# An antibody Fv against a bacterial acyl carrier protein

Target, bacterial acyl carrier protein: MTRPVVTREDIFAVVKKNIATVIEGAEGLEVTETASMKDFGADSLEMVEVVSRSMKELRIKIPRTELSTVSNLKELVDIFEHFAAAA

Starting Fv, with VH and VL each numbered sequentially: VH: QVQLQQSGAELVRPGTSVKMSCKAAGYTFTDYLIGWIKQRPGHGLEWIGDINPKRGRTNYNEKFKVKATLTADTSSVTAYMQLSSLTSEDSAIYYCTRVDDYGYDYWGQGTLVTVSA VL: DIVMTQSPSSLAMSVGQKVTLSCKSSQSLIYSYDDKSYLAWYQQKPGQSPKMLVYFASNRFSGVPDRFIGSGSGTDFTLTISSVQAEDLADYFCQQALASPWTFGAGTKLELK

All structures and effects described here are a structural model's predictions, plausible but untested by experiment.

## CDR-L1 and the helix around target Ser52

The first variant makes the replacement VL p.Ser32Tyr in the template, the best design so far, which at this point is the starting Fv. VL Ser32 hydrogen-bonds to target Glu49 and Ser52 and, through its backbone, to target Lys56. The variant should bind far less avidly than the template. The model finds no reliable way to dock it, perhaps because a large ring cannot fit where serine approaches the helix so closely.

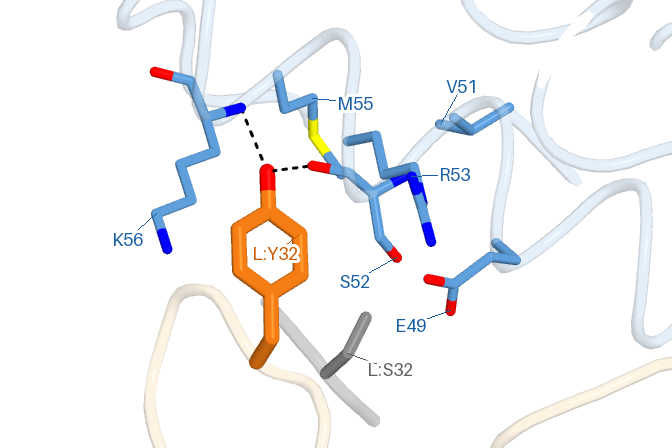
VL p.Ser32Tyr beside target Glu49, Ser52 and Lys56, with the old side chain in gray, the new one in orange and target residues in blue. These views use one predicted model apiece and draw its polar contacts as dashes; a bond that most other predictions lack is treated as absent in the text.

VL p.Ser32Gly removes the same hydrogen-bonding side chain altogether. The predicted verdict on binding: greatly worsened. Glycine only grazes target Ser52. Although VL Tyr31 gains a hydrogen bond to the backbone of target Ile62, VL Tyr33 loses its backbone bond to target Ser52, VH Leu33 leaves target Thr65, and VH Arg55 loses its salt bridge with target Glu66. The serine seems to help position the whole Fv.

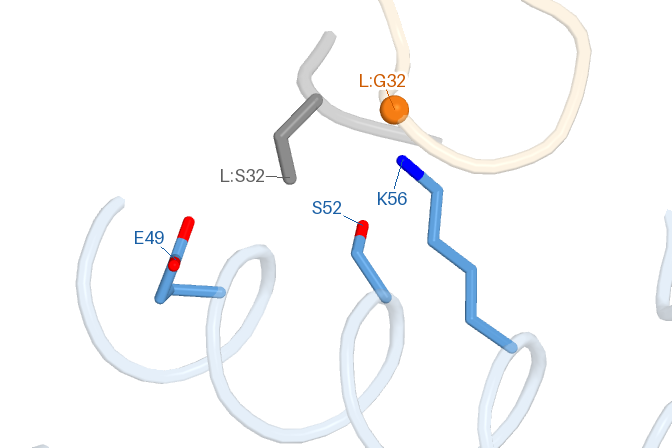
VL p.Ser32Gly with target Glu49, Ser52 and Lys56.

VL p.Ser32Ala stays close to serine's size but omits the hydroxyl that reaches target Glu49 and Ser52. Introduced into the template, it produces a large loss in predicted binding, and its placement on the target is uncertain. Together, the three replacements suggest that smallness is not enough: the site favors a hydroxyl on a short side chain. VL Ser32 stays.

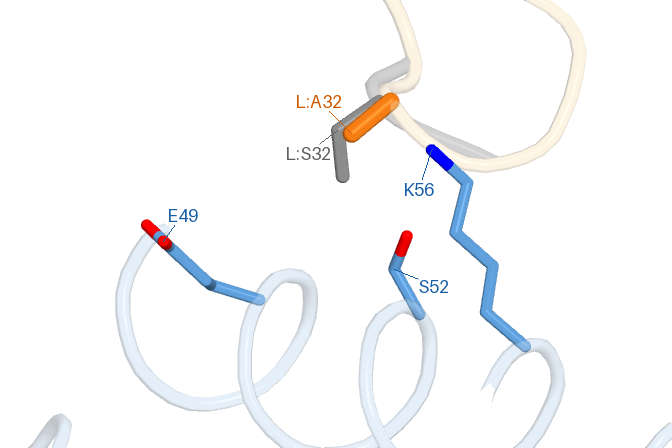
VL p.Ser32Ala near target Glu49, Ser52 and Lys56.

## The VH loops near target Thr65 and Thr69

In CDR-H2, VH p.Asn52Ser shortens a residue that only brushes target Glu66 and Thr69. This variant should bind more avidly than the template, and it becomes the new template. Serine makes just a glancing contact with target Thr69, but nearby VH Arg55 now packs against target Ile79. The smaller side chain may give the loop room to settle.

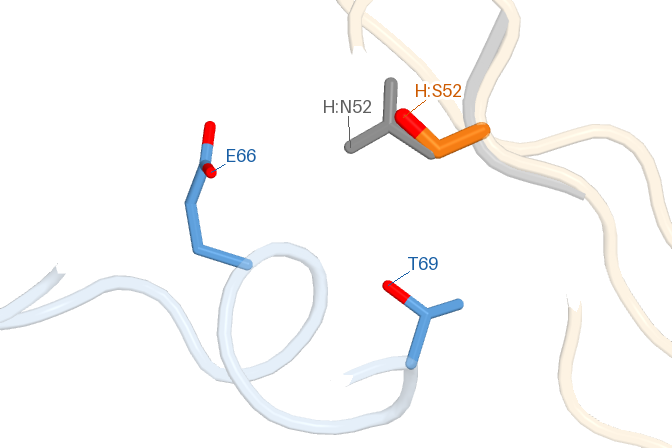
VH p.Asn52Ser with target Glu66 and Thr69.

In CDR-H3, VH p.Asp100His puts an imidazole ring in place of a carboxylate that scarcely reaches target Thr65. Binding is predicted to worsen, so the template is unchanged. Histidine touches that threonine just as lightly, and the contacts do not explain the loss. The ring may suit the loop's shape less well.

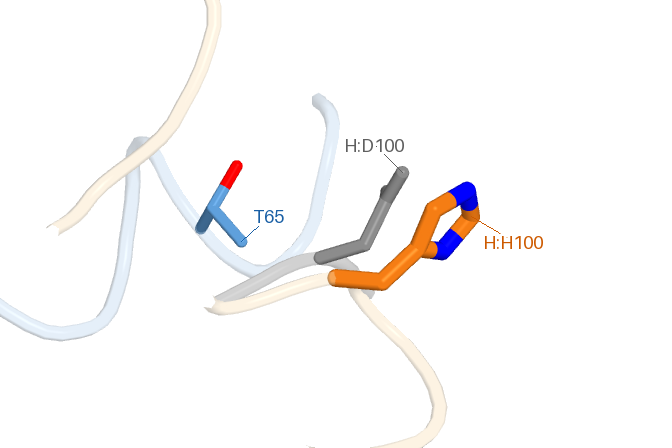
VH p.Asp100His near target Thr65.

Next door, VH p.Val99Gly strips the side chain from another residue in marginal contact with target Thr65. In the model, this replacement produces a loss in binding and is set aside. The marginal contact persists, but VH Asp101 loses a hydrogen bond to target Thr65, and VH Arg57 loses a salt bridge with target Glu75. Branched valine restricts the backbone, whereas glycine frees it, so the valine probably helps hold CDR-H3 in position.

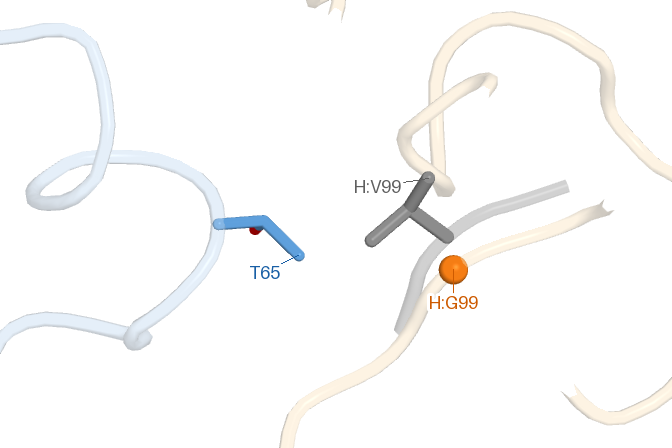
VH p.Val99Gly near target Thr65.

## Around target Arg64

VL p.Tyr31Phe removes the hydroxyl from a ring that lies against target Val48, Met55 and Arg64. The variant should bind much less avidly than the template. Phenylalanine keeps these contacts and adds target Ser52, yet in CDR-L3, VL Ala97 loses its backbone hydrogen bond to target Arg64 and VL Leu98 no longer rests on target Leu45. The hydroxyl may help organize this junction, although it has no evident hydrogen bond of its own to the target.

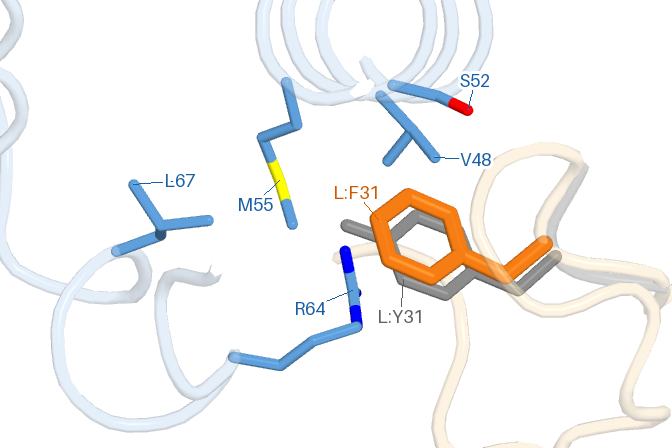
VL p.Tyr31Phe among target Val48, Ser52, Met55 and Arg64.

VH p.Asp101Ser changes a CDR-H3 residue that packs against target Pro63 and Arg64 and hydrogen-bonds to the backbone of target Arg64 and Thr65, as well as to the Thr65 side chain. The computed verdict on binding: much worse. Serine barely reaches target Arg64 and Thr65, and VH Leu33 also loses the threonine. A new contact between VL Ile2 and target Leu45 does not compensate. A carboxylate is well suited to accepting hydrogen bonds from exposed backbone amides at the start of a helix, a job for which serine is probably too short and lacks the charge.

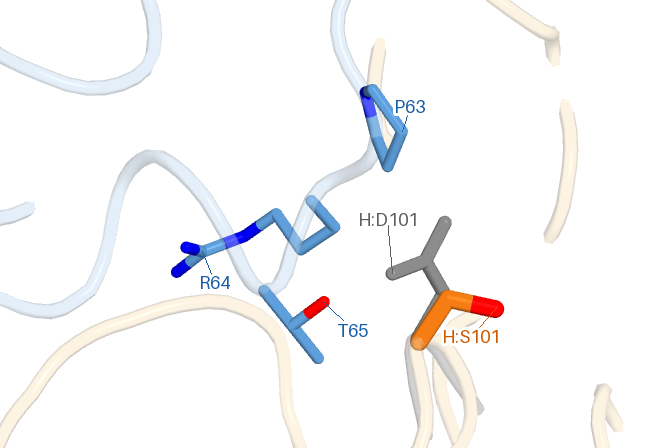
VH p.Asp101Ser with target Pro63, Arg64 and Thr65.

VH p.Asp100Asn returns to the aspartate that skims target Thr65, removing its charge while preserving its shape. Introduced into the template, it produces essentially no net change in predicted binding, and the aspartate is retained. Asparagine makes the same faint contact. Set beside the histidine variant, this suggests that size and shape matter more than charge at VH position 100.

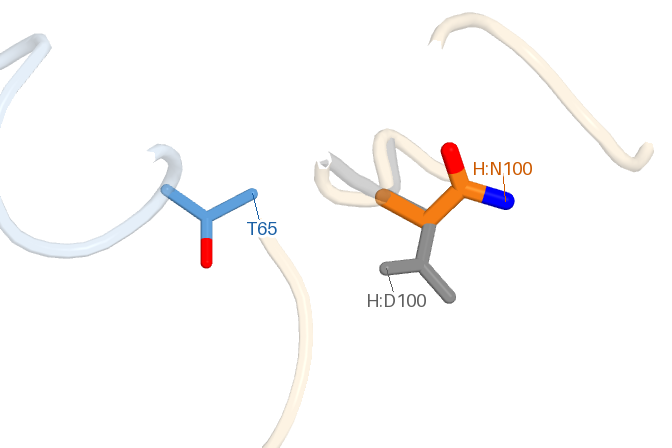
VH p.Asp100Asn beside target Thr65.

VL p.Tyr31Leu offers target Val48, Met55 and Arg64 a branched aliphatic group in place of the aromatic ring. This variant is expected to bind far less avidly than the template. Leucine gives up those partners and packs against target Ser52 instead. VL Ile2 reaches target Leu45 and VL Leu98 reaches target Val48, but VH Asp101 loses a hydrogen bond to target Thr65. Since neither leucine nor phenylalanine substitutes for tyrosine, the site appears to need both ring and hydroxyl.

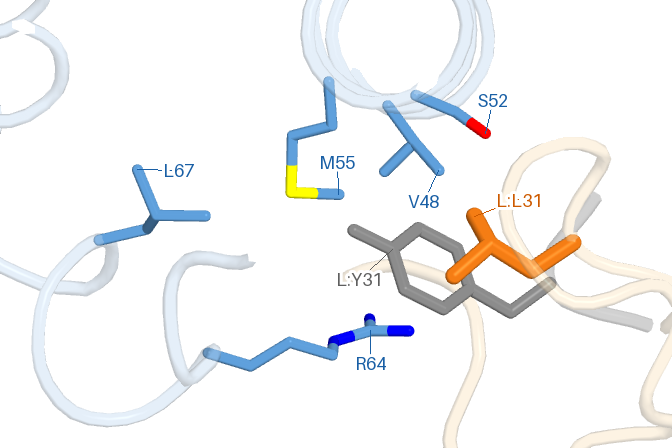
VL p.Tyr31Leu among target Val48, Ser52, Met55 and Arg64.

VL p.Tyr38Lys replaces another CDR-L1 tyrosine that lies against target Arg64. Predicted binding is sharply worsened, and the template stands. With no dependable model of this complex, the new contacts are unknown. An aromatic face is a good partner for arginine, whereas lysine would probably bring two positive charges together.

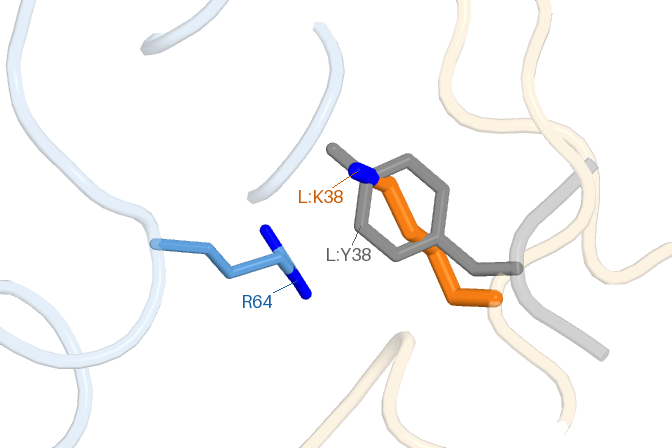
VL p.Tyr38Lys next to target Arg64.

## The VH loops and VL Tyr33

In CDR-H2, VH p.Arg57Ser replaces an arginine that packs against target Thr69 and Glu75 and forms a salt bridge with the glutamate. The replacement produces a gain in predicted binding and joins VH p.Asn52Ser in the template. Serine hydrogen-bonds to target Thr69, while the salt bridge disappears, as does the contact between VH Arg55 and target Ile79. A short hydrogen bond to this target loop may be worth more than an ion pair that must immobilize a long side chain and compete with water.

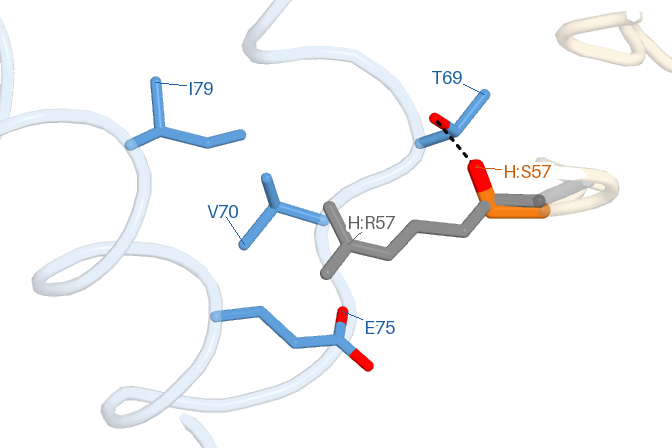
VH p.Arg57Ser with target Thr69, Val70, Glu75 and Ile79.

VL p.Tyr33Arg alters a residue whose backbone hydrogen-bonds to target Ser52 and whose ring lies against target Met55, Lys56 and Lys61. The variant should bind much less avidly than the template. Arginine keeps the backbone bond and the methionine contact but loses both lysines. The ring probably provides a broad surface for their aliphatic stems, and a positive charge among them may be an added cost.

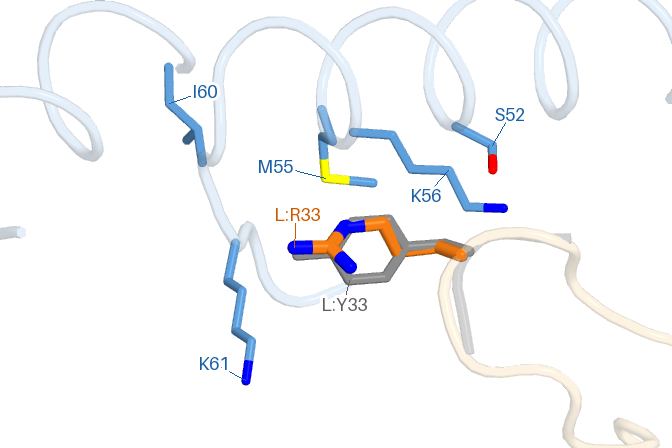
VL p.Tyr33Arg with target Ser52, Met55, Lys56 and Lys61.

In CDR-H1, VH p.Leu33Val shortens a side chain that rests on target Thr65. The modelled verdict on binding: worsened, so leucine stays. Valine still packs against the threonine, and the contacts give no clear explanation. Its shorter reach may make for a looser fit.

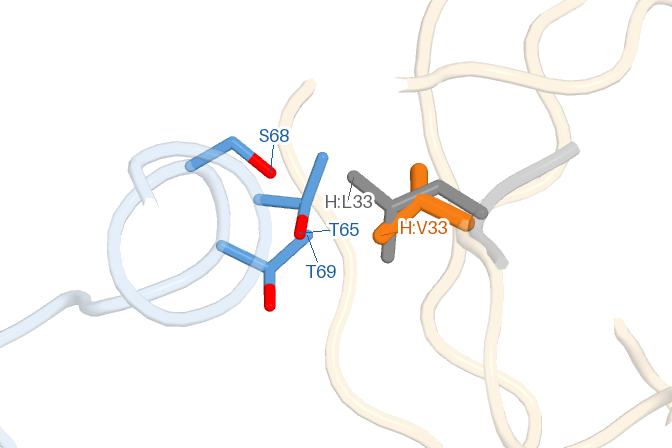
VH p.Leu33Val near target Thr65, Ser68 and Thr69.

VL p.Tyr33Asn puts a small, neutral amide where the ring meets target Met55, Lys56 and Lys61. Introduced into the template, it produces a large loss in computed binding and is not kept. Only the backbone bond to target Ser52 survives at this position, and VH Lys54 loses a salt bridge with target Glu66. Because neutral asparagine and charged arginine both fare badly, lost ring packing is the likelier common cause.

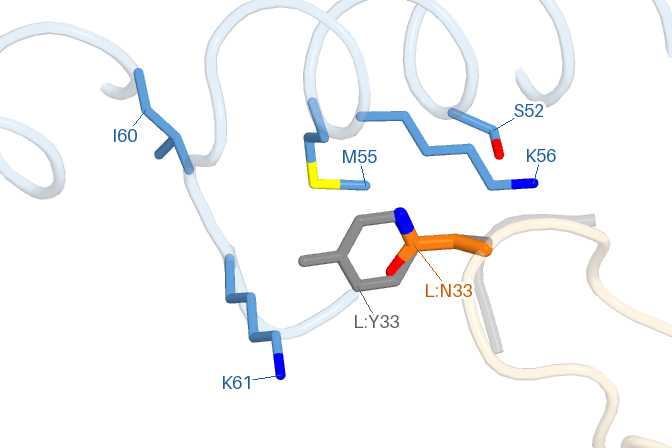
VL p.Tyr33Asn with target Ser52, Met55, Lys56 and Lys61.

VH p.Tyr104Arg changes a CDR-H3 residue with no lasting contact to the target. The variant should bind more avidly than the template, and the replacement is carried forward. Arginine makes no lasting contact either, so the interface does not account for the gain. An effect on loop shape or long-range electrostatics is possible.

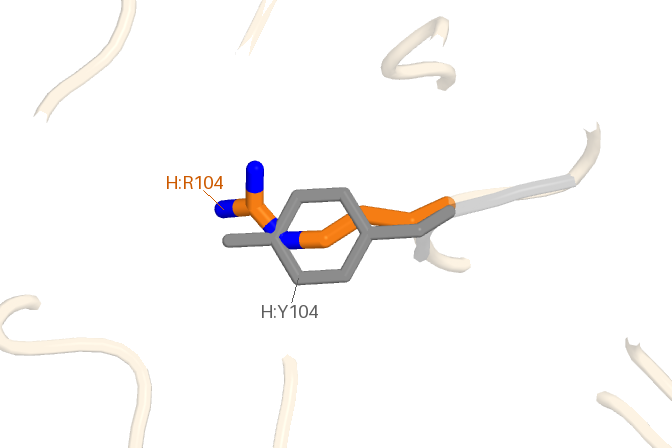
VH p.Tyr104Arg, with no target residue close enough to be drawn.

## The resulting Fv and what the target favors

The best design carries VH p.Asn52Ser + p.Arg57Ser + p.Tyr104Arg, with VL unchanged. It is predicted to bind far better than the starting Fv, and its interface is modelled with confidence.

Final sequence: VH: QVQLQQSGAELVRPGTSVKMSCKAAGYTFTDYLIGWIKQRPGHGLEWIGDISPKRGSTNYNEKFKVKATLTADTSSVTAYMQLSSLTSEDSAIYYCTRVDDYGRDYWGQGTLVTVSA VL: DIVMTQSPSSLAMSVGQKVTLSCKSSQSLIYSYDDKSYLAWYQQKPGQSPKMLVYFASNRFSGVPDRFIGSGSGTDFTLTISSVQAEDLADYFCQQALASPWTFGAGTKLELK

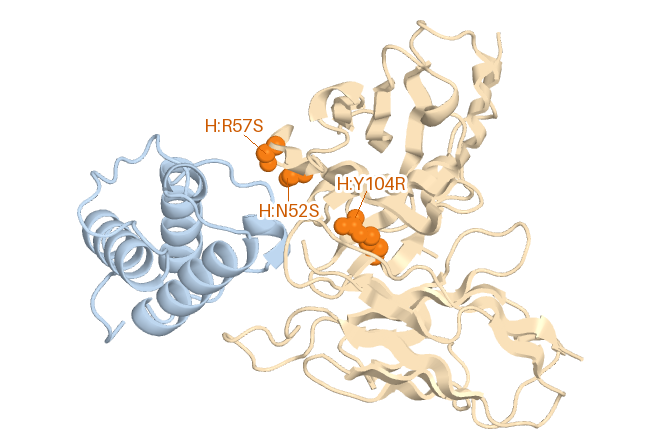
The final complex, with the target in pale blue, the binder in pale orange and the side chains that differ from the start as orange spheres.

The predictions favor an interface carried by CDR-L1 and VH Asp101. VL position 32 needs a short hydroxyl side chain for target Glu49 and Ser52. Tyrosine is preferred at VL 31, against target Val48, Met55 and Arg64; at VL 33, against target Met55, Lys56 and Lys61; and at VL 38, against target Arg64. VH 101 needs its carboxylate at target Arg64 and Thr65, apparently supported by VH Val99, with VH Leu33 resting on the threonine. CDR-L3 adds contacts to target Ser44, Leu45 and Arg64, though no variant tests that loop.

Near target Thr69, the predictions favor small polar serines at VH 52 and 57, even at the price of a salt bridge. They also favor arginine at VH 104, for unclear reasons, and accept either aspartate or asparagine at VH 100. They argue against histidine at VH 100, glycine at VH 99, shortening VH Leu33 or Asp101, and disturbing the CDR-L1 serine and tyrosines, including by placing positive charges beside the target's arginine and lysines.